Shaping a minibinder against ribonuclease VapC

The target is VapC, a bacterial ribonuclease from a family known as the toxins of toxin-antitoxin systems.

Target sequence: MTGLKYMFDTNTVSHLFRQPTGSVAERIAEVGQDNICVSIVVAAEMRYGSRKKNSVRLIDAVEDYLARIEVVPFAPPADQSYAKIRLALEGGGIPISPNDMLIAAHALSLGMTLVTDNVREFARVEGLSIENWVQRKEPTR

Starting minibinder, 81 residues: MTEEDRKKMFELGKLMRKQTDLDDESIIELVYFIFIVQGSEKLKKILKQLEEIEKNGGSSSEAAKEFNKYARELNEDWSNF

Computed backbone of the complex, before any changes:
Amino acid sequence: MTGLKYMFDTNTVSHLFRQPTGSVAERIAEVGQDNICVSIVVAAEMRYGSRKKNSVRLIDAVEDYLARIEVVPFAPPADQSYAKIRLALEGGGIPISPNDMLIAAHALSLGMTLVTDNVREFARVEGLSIENWVQRKEPTR
Amino acid sequence: MTEEDRKKMFELGKLMRKQTDLDDESIIELVYFIFIVQGSEKLKKILKQLEEIEKNGGSSSEAAKEFNKYARELNEDWSNF
């Protein structure tokens, strides 16, 4: 757990699966896999998504991935960060999804940079360090 | 990625070109998917599997036809994930 610097959100992991030669994979190679983790909330979303797709092959790939990456349990003080974030966002209008609030609280409580392409939504979380590693290729035709 | 990993990925790509009907772009994406998502142990396992297929009839064997079907279905599954 100590030494981890980056926490991926679910969309970043999905992009890695769809584009394993893309910008997320390149950044992983640059920063080192040992510095990257996911929240247990992201792991839950990935397992749900693979089961919803009803693909044995994808379920197996998700389990292979989760066995190789650090999956960080949601534990104190993330619960304190969650309460602060939820109250702050309720006062500010449009809500962030419940799972995204948990992921943001998790990264914030651990002092990690959240890696996400939903920069506008997560930027509403005060104090959260954010990077976007997604660089989409334009279709050539 | 170690130099050893890169060599294994290259060999896997070569065998996939011989044993599947995937185009080169799809082979590269799948080899990277196996390494990046599933890991070096899965890559070794699949490489060993394809090496055995090459010894036992190559692309015309039933095992090669089964691998080709698996490879196409996996590629479709994660492309939409």

The site is mostly helical. Target residues L16, F17, P20, L58, A61, V62 and Y65 offer nonpolar surface, while T21, S55 and the charged R18, R57, D60, D64 and R68 offer polar partners.

At the start, the binder's second helix meets this surface through E29, Y32, F33, I36, V37 and Q38, and its third through K42. Its fourth helix supplies Y70, E73, L74, D77 and W78, and F81 ends the chain. Every structure and binding effect described here is computed, and none has been measured. Each round modifies the best design so far, called the incumbent.

What does S40P/D77E/S79K do to the starting design? Prediction: computed binding goes up, and this becomes the incumbent. Binder E77 keeps the aspartate's hydrogen bond to target S55 and salt bridge to R57, while P40 and K79 only graze target R68 and R18, respectively. Binder N80 gains a backbone hydrogen bond to target K53 and F81 reaches target S50, though E29 draws away from target T21. The binder's tail may be better seated, but no single substitution can take the credit.

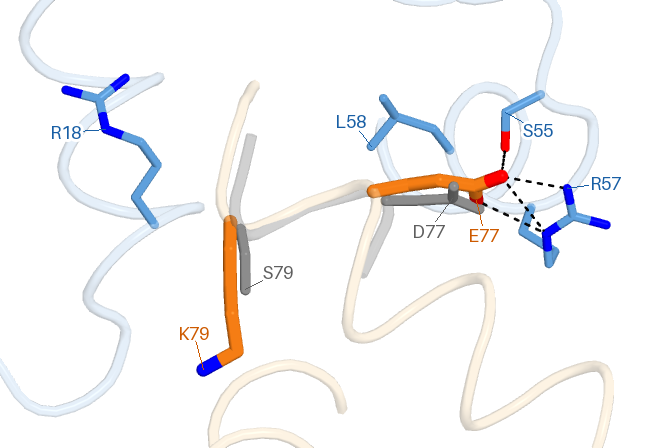
D77E and S79K near target R18, S55 and R57, with old side chains gray, new ones orange and target residues blue. The close-ups each come from a single predicted structure, whose polar contacts are dashed; some don't hold up in repeat predictions, and the text doesn't count them.

What about W78R, in the fourth helix? Prediction: the substitution is computed to be favorable and is carried forward. The tryptophan lies against target F17, R18 and P20. Arginine keeps the P20 contact and hydrogen bonds to the backbone of F17 and R18. Its guanidinium group plausibly satisfies exposed carbonyl oxygens where that target helix ends.

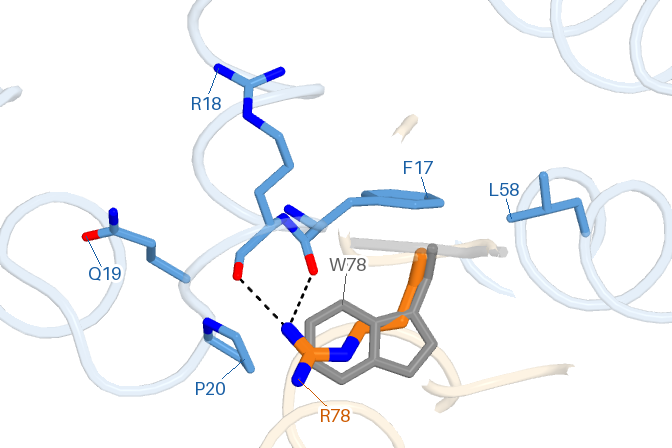
W78R beside target F17, R18, Q19 and P20.

How does V37W/E77V/R78W fare? Prediction: computed binding goes down sharply, and the incumbent stays. No reliable bound arrangement emerges, so explanations are tentative. Tryptophan may be too large for the valine's place against target L16, F17 and Y65. The other substitutions remove the carboxylate facing target S55 and R57 and undo the previous gain.

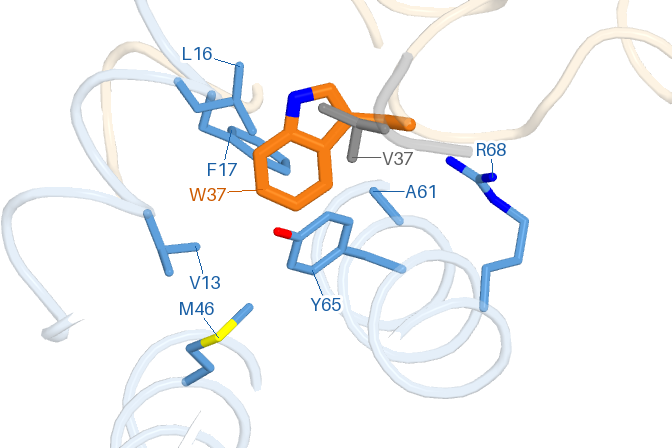
V37W among target L16, F17, Y65 and R68.

And V37L alone, in the second helix? Prediction: computed binding is about the same, so valine stays. Leucine covers the same target L16, F17 and Y65, although the backbone hydrogen bond to target R68 is lost. The patch seems to accept a slightly larger aliphatic group without rewarding it.

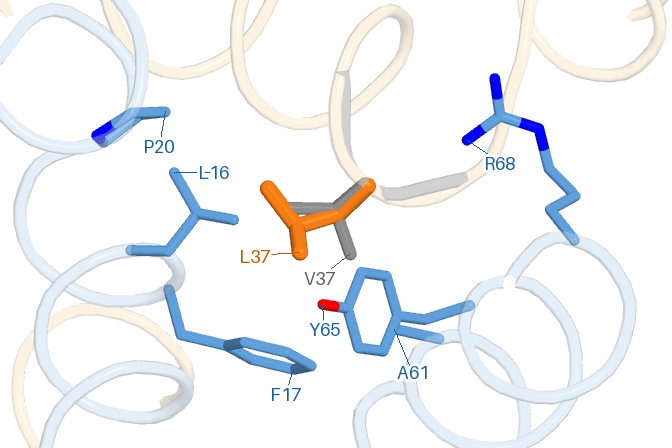
V37L with target L16, F17, Y65 and R68.

What follows from E29G/E73A/F81I? Prediction: there is little change in predicted affinity, and the incumbent holds. Binder E29 has only glancing contacts to lose, and A73 still touches target R57 without the salt bridge. At the binder's end, isoleucine keeps target F17 and L58, trading G49, S50, K53 and V62 for S14 and a backbone hydrogen bond to R18. Gains and losses may cancel.

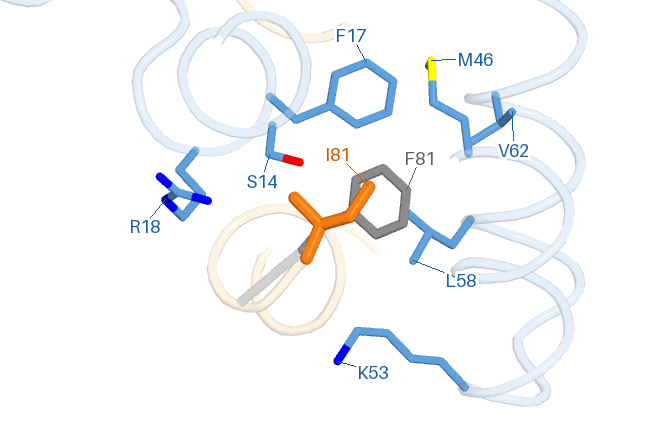
F81I amid target S14, F17, R18 and L58.

Does I28T matter? Prediction: it is computed to be neutral and is not kept. This second-helix isoleucine only brushes target T21, and threonine makes no lasting contact. Neighboring binder E29 gains a hydrogen bond to T21, to no evident benefit.

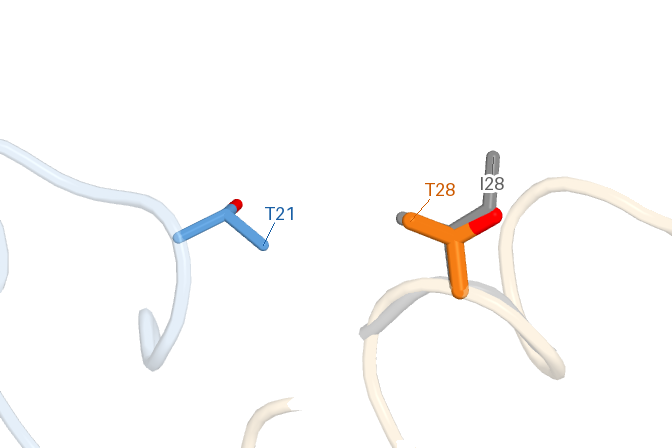
I28T near target T21.

Where does F33L/L74I/F81L lead? Prediction: the set is computed to be strongly unfavorable and is dropped. Binder L33 keeps target F17 and P20 but loses A61, while I74 still meets target R57. Binder L81 retains target F17, S50 and L58, exchanging G49, K53 and V62 for M46 and a backbone hydrogen bond to S14. Binder K42 also loses its salt bridge to target D60. Removing two aromatic rings may leave the nonpolar surface poorly filled, though the effects cannot be separated.

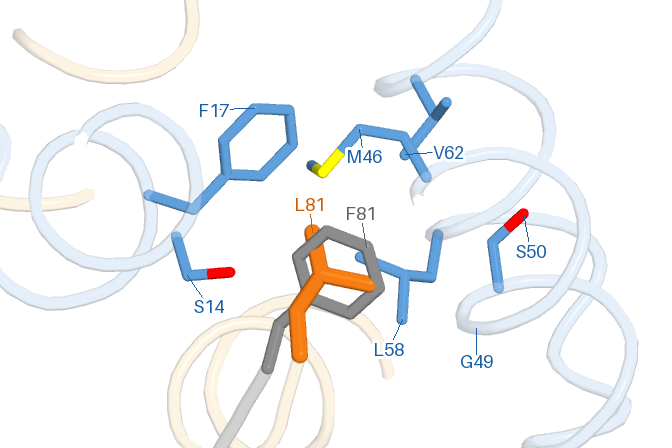
F81L with target S14, F17, M46, S50 and L58.

What if the only change is F81V? Prediction: computed binding holds level, and phenylalanine stays. Like isoleucine, valine gives up the ring's wider reach, rests against target S14, F17 and L58, and makes a backbone hydrogen bond to R18. This ring appears dispensable, which turns suspicion for the previous loss toward binder positions 33 and 74.

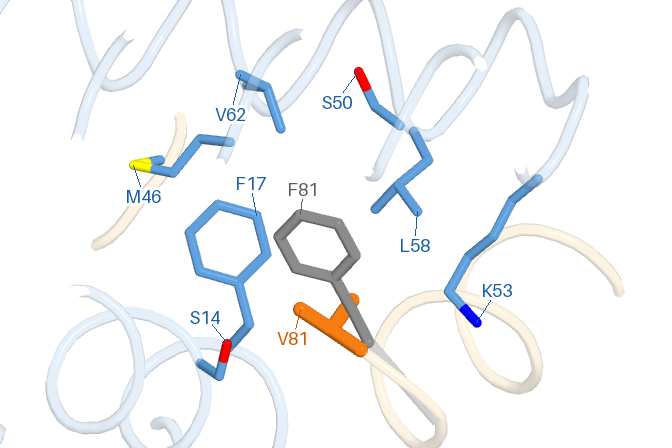
F81V with target S14, F17, L58 and V62.

How about K42L, in the third helix? Prediction: predicted affinity scarcely moves, and lysine is retained. The lysine forms salt bridges with target D60 and D64, whereas leucine merely skims D64. Such ion pairs may earn little more than they cost in lost hydration.

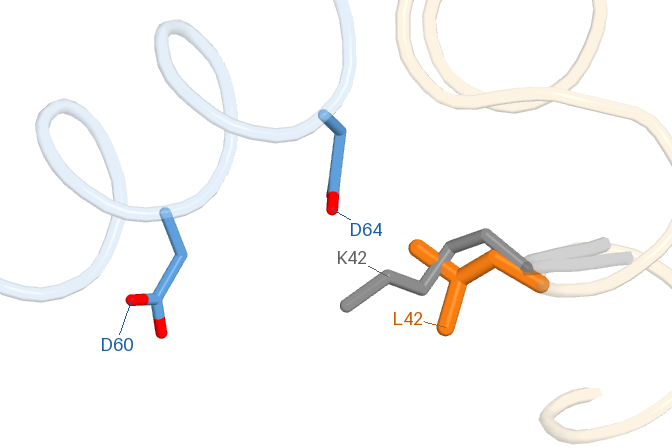
K42L opposite target D60 and D64.

What does Y70H bring to the fourth helix? Prediction: computed binding is essentially unchanged, as is the incumbent. Histidine lies against target R57 just as tyrosine does, so the smaller ring seems to serve equally well.

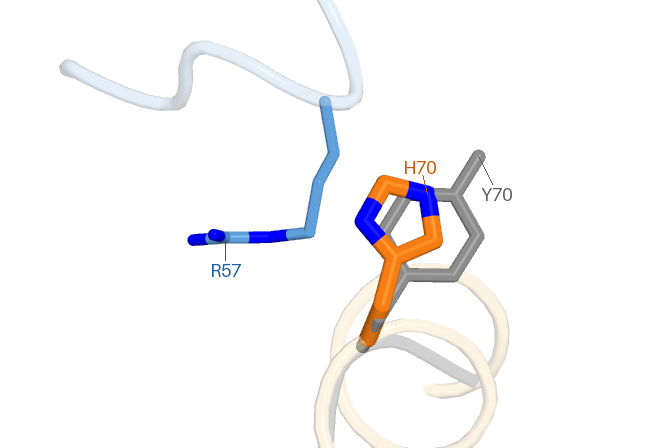
Y70H next to target R57.

What happens with K42H/E73D/E77T? Prediction: predicted affinity is lower, and the set is discarded. Binder H42 loses the salt bridges to target D60 and D64, and neither D73 nor T77 pairs with target R57. The threonine touches target S55 and L58 but lacks the hydrogen bond to S55. Shedding these polar links together may cost more than shedding those of position 42 alone.

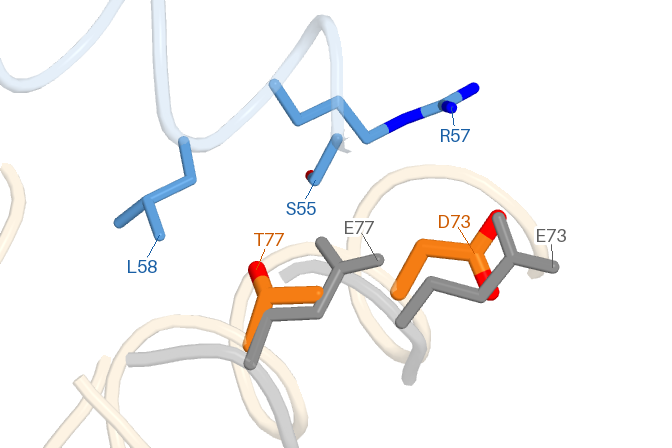
E77T and E73D near target S55, R57 and L58.

How does the second helix take F33I? Prediction: the substitution is predicted to diminish binding, so phenylalanine remains. The ring spans target F17, P20 and A61, while isoleucine reaches only the first two. Farther off, the salt bridges from binder K42 to target D60 and from binder E73 to target R57 disappear. With just one residue changed, this suggests that the ring helps position the wider interface.

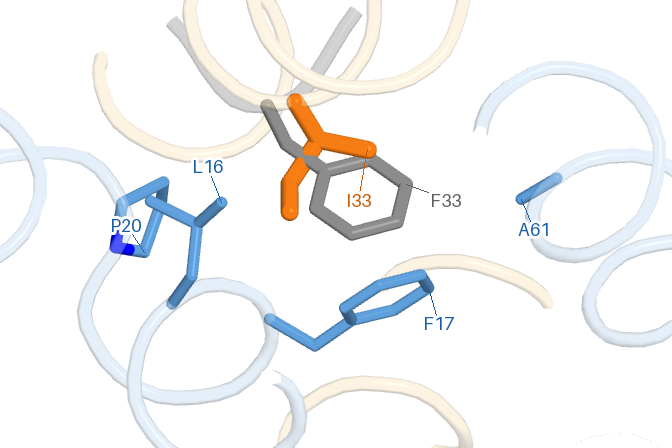
F33I among target L16, F17, P20 and A61.

What comes of the charge reversal K79E? Prediction: it is computed to make no real difference and is left behind. Either side chain makes only fleeting contact with target R18, probably too little for charge to count. Binder E29 settles against target P20 and T21 without apparent reward.

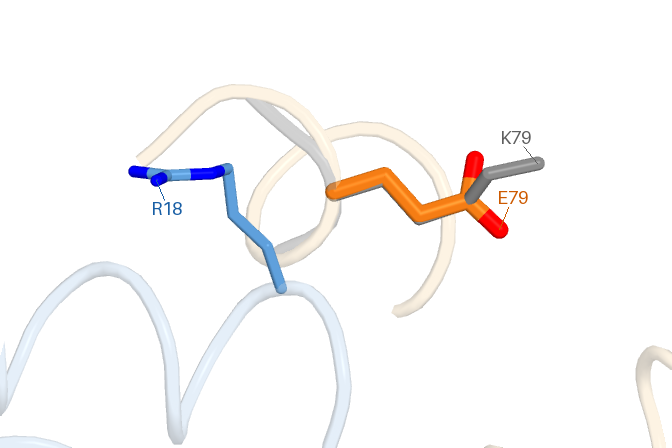
K79E beside target R18.

And Y70G, which removes a side chain altogether? Prediction: computed binding stays roughly where it is, and tyrosine is kept. Glycine hardly reaches target R57, and binder E73 and E77 both lose their salt bridges to it. E73 instead takes over the hydrogen bond to target S55 from E77 and bonds to the backbone of target V56 and R57, which may compensate.

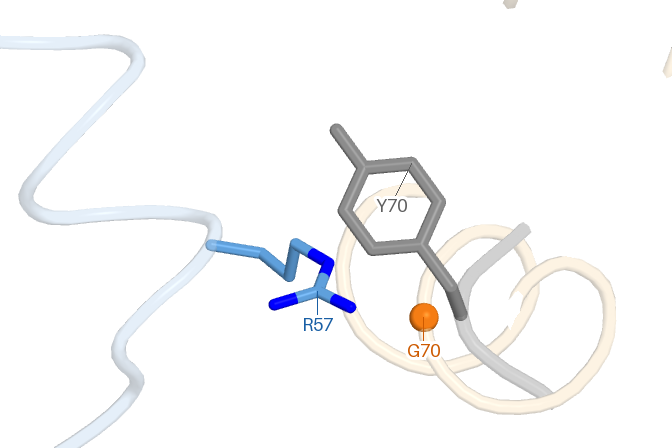
Y70G beside target R57.

What is the effect of V37K/K42R/E77R? Prediction: predicted affinity is far lower, and the incumbent stands. The complex cannot be modelled with confidence, leaving only the old contacts to reason from. Lysine would bring a charge onto nonpolar target L16, F17 and Y65, and binder R77 would face the like charge of target R57. Either could be costly.

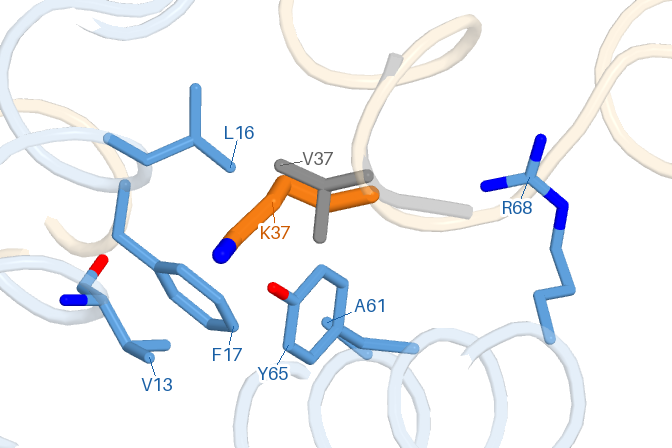
V37K, laid onto the incumbent's pose, with target L16, F17, Y65 and R68.

How does E29K/Y32F/N80K compare? Prediction: computed binding goes down steeply, and nothing is kept. Binder K29 leans on target P20, F32 retains the tyrosine's contacts with target P20 and T21, and K80 preserves the backbone hydrogen bond to target K53. Binder E77 loses its salt bridge to target R57, and F81 slips from target G49 and S50. Similar losses are tolerated in other rounds, so the contacts do not explain a drop this large.

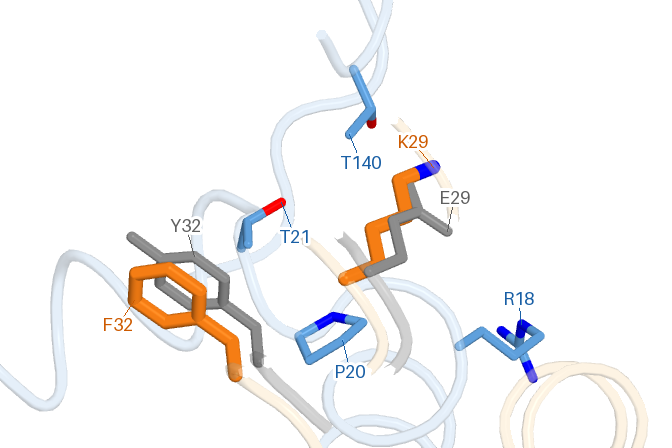
Y32F and E29K near target R18, P20 and T21.

What does E29P do in the second helix? Prediction: predicted affinity is much the same, and glutamate stays. Proline turns a glancing contact with target P20 into a steady one, while binder E77 touches target R57 without its salt bridge. Proline often disturbs helices, but no net penalty shows here.

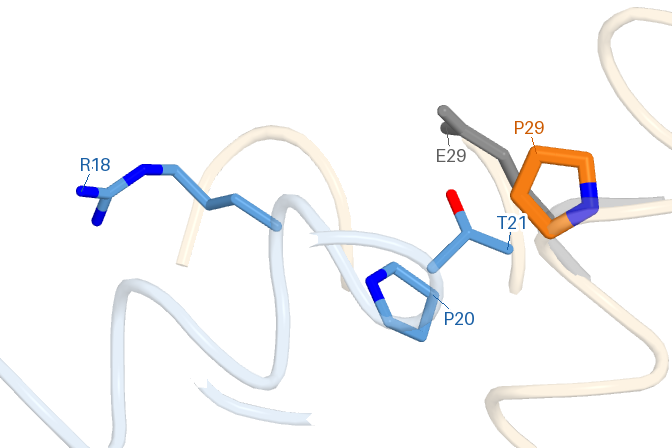
E29P with target R18, P20 and T21.

What should we expect from F33Y/Q38F/E77D? Prediction: the combination is computed to be unfavorable and is set aside. Binder Y33 loses target A61, and F38 touches target A61 and D64 but cannot make glutamine's hydrogen bond to D64. Binder D77 keeps its polar links to target S55 and R57. Binder V37 shifts toward target A61 and the backbone of Y65, away from L16 and R68, so added bulk may be displacing the second helix.

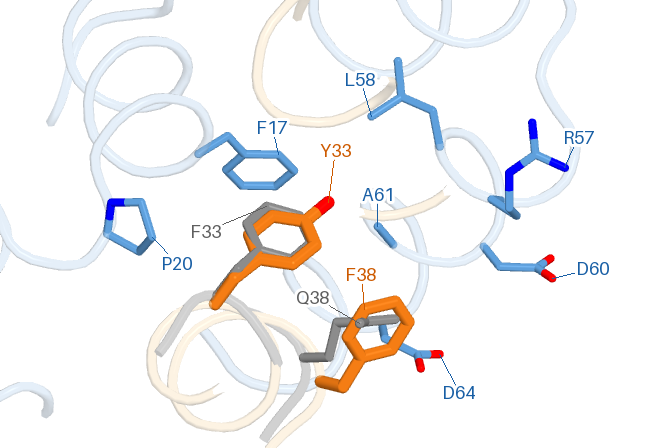
Q38F and F33Y with target F17, P20, A61 and D64.

And K42R on its own? Prediction: computed binding shows no clear change, and lysine remains. Arginine keeps the salt bridge to target D64 but not the one to D60. This tolerance suggests that the loss with V37K/K42R/E77R stems mainly from one or both of its companions.

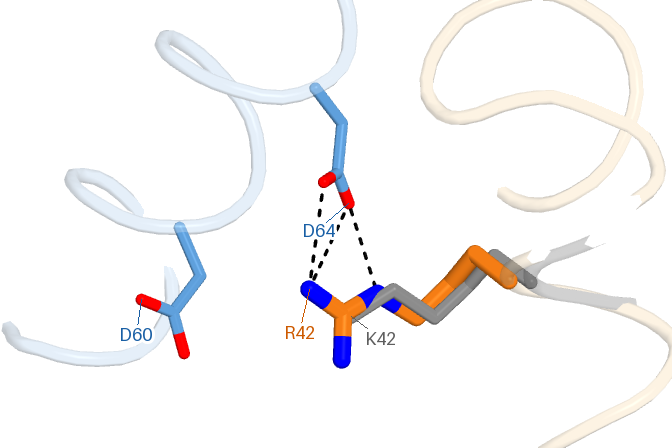
K42R opposite target D60 and D64.

The best design overall is therefore S40P/D77E/W78R/S79K, from the first two rounds. Its predicted affinity is much higher than that of the start, and its interface is modelled with confidence.

Final sequence: MTEEDRKKMFELGKLMRKQTDLDDESIIELVYFIFIVQGPEKLKKILKQLEEIEKNGGSSSEAAKEFNKYARELNEERKNF

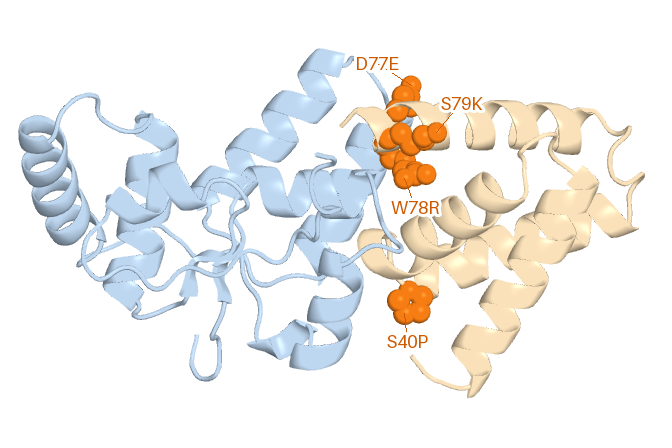
The whole final complex, with the target pale blue, the binder pale orange and side chains that differ from the start as orange spheres.

What, then, does VapC want from a binder? The predictions favor a nonpolar center, with phenylalanine at binder position 33 spanning target F17, P20 and A61, and valine or leucine at 37 against target L16, F17 and Y65. At binder position 78 they prefer arginine, bonded to the target backbone at F17 and R18, over tryptophan. This is the one gain traced to a single substitution.

Around that center, they favor keeping acidic side chains near target S55 and R57, as binder E73 and E77 provide, although individual salt bridges are expendable. Binder Y32, I36, Q38, L74 and N80 also line the interface, but none is tested alone. Position 81 accepts phenylalanine or a smaller branched nonpolar residue, and positions 28, 29, 42, 70 and 79 tolerate the single substitutions tried.

The predictions argue against replacing binder F33. Less directly, since the evidence comes from combinations, they disfavor great bulk or charge at 37, a basic or nonpolar residue at 77, the E29K/Y32F/N80K set, and stripping the polar links of positions 42, 73 and 77 all at once.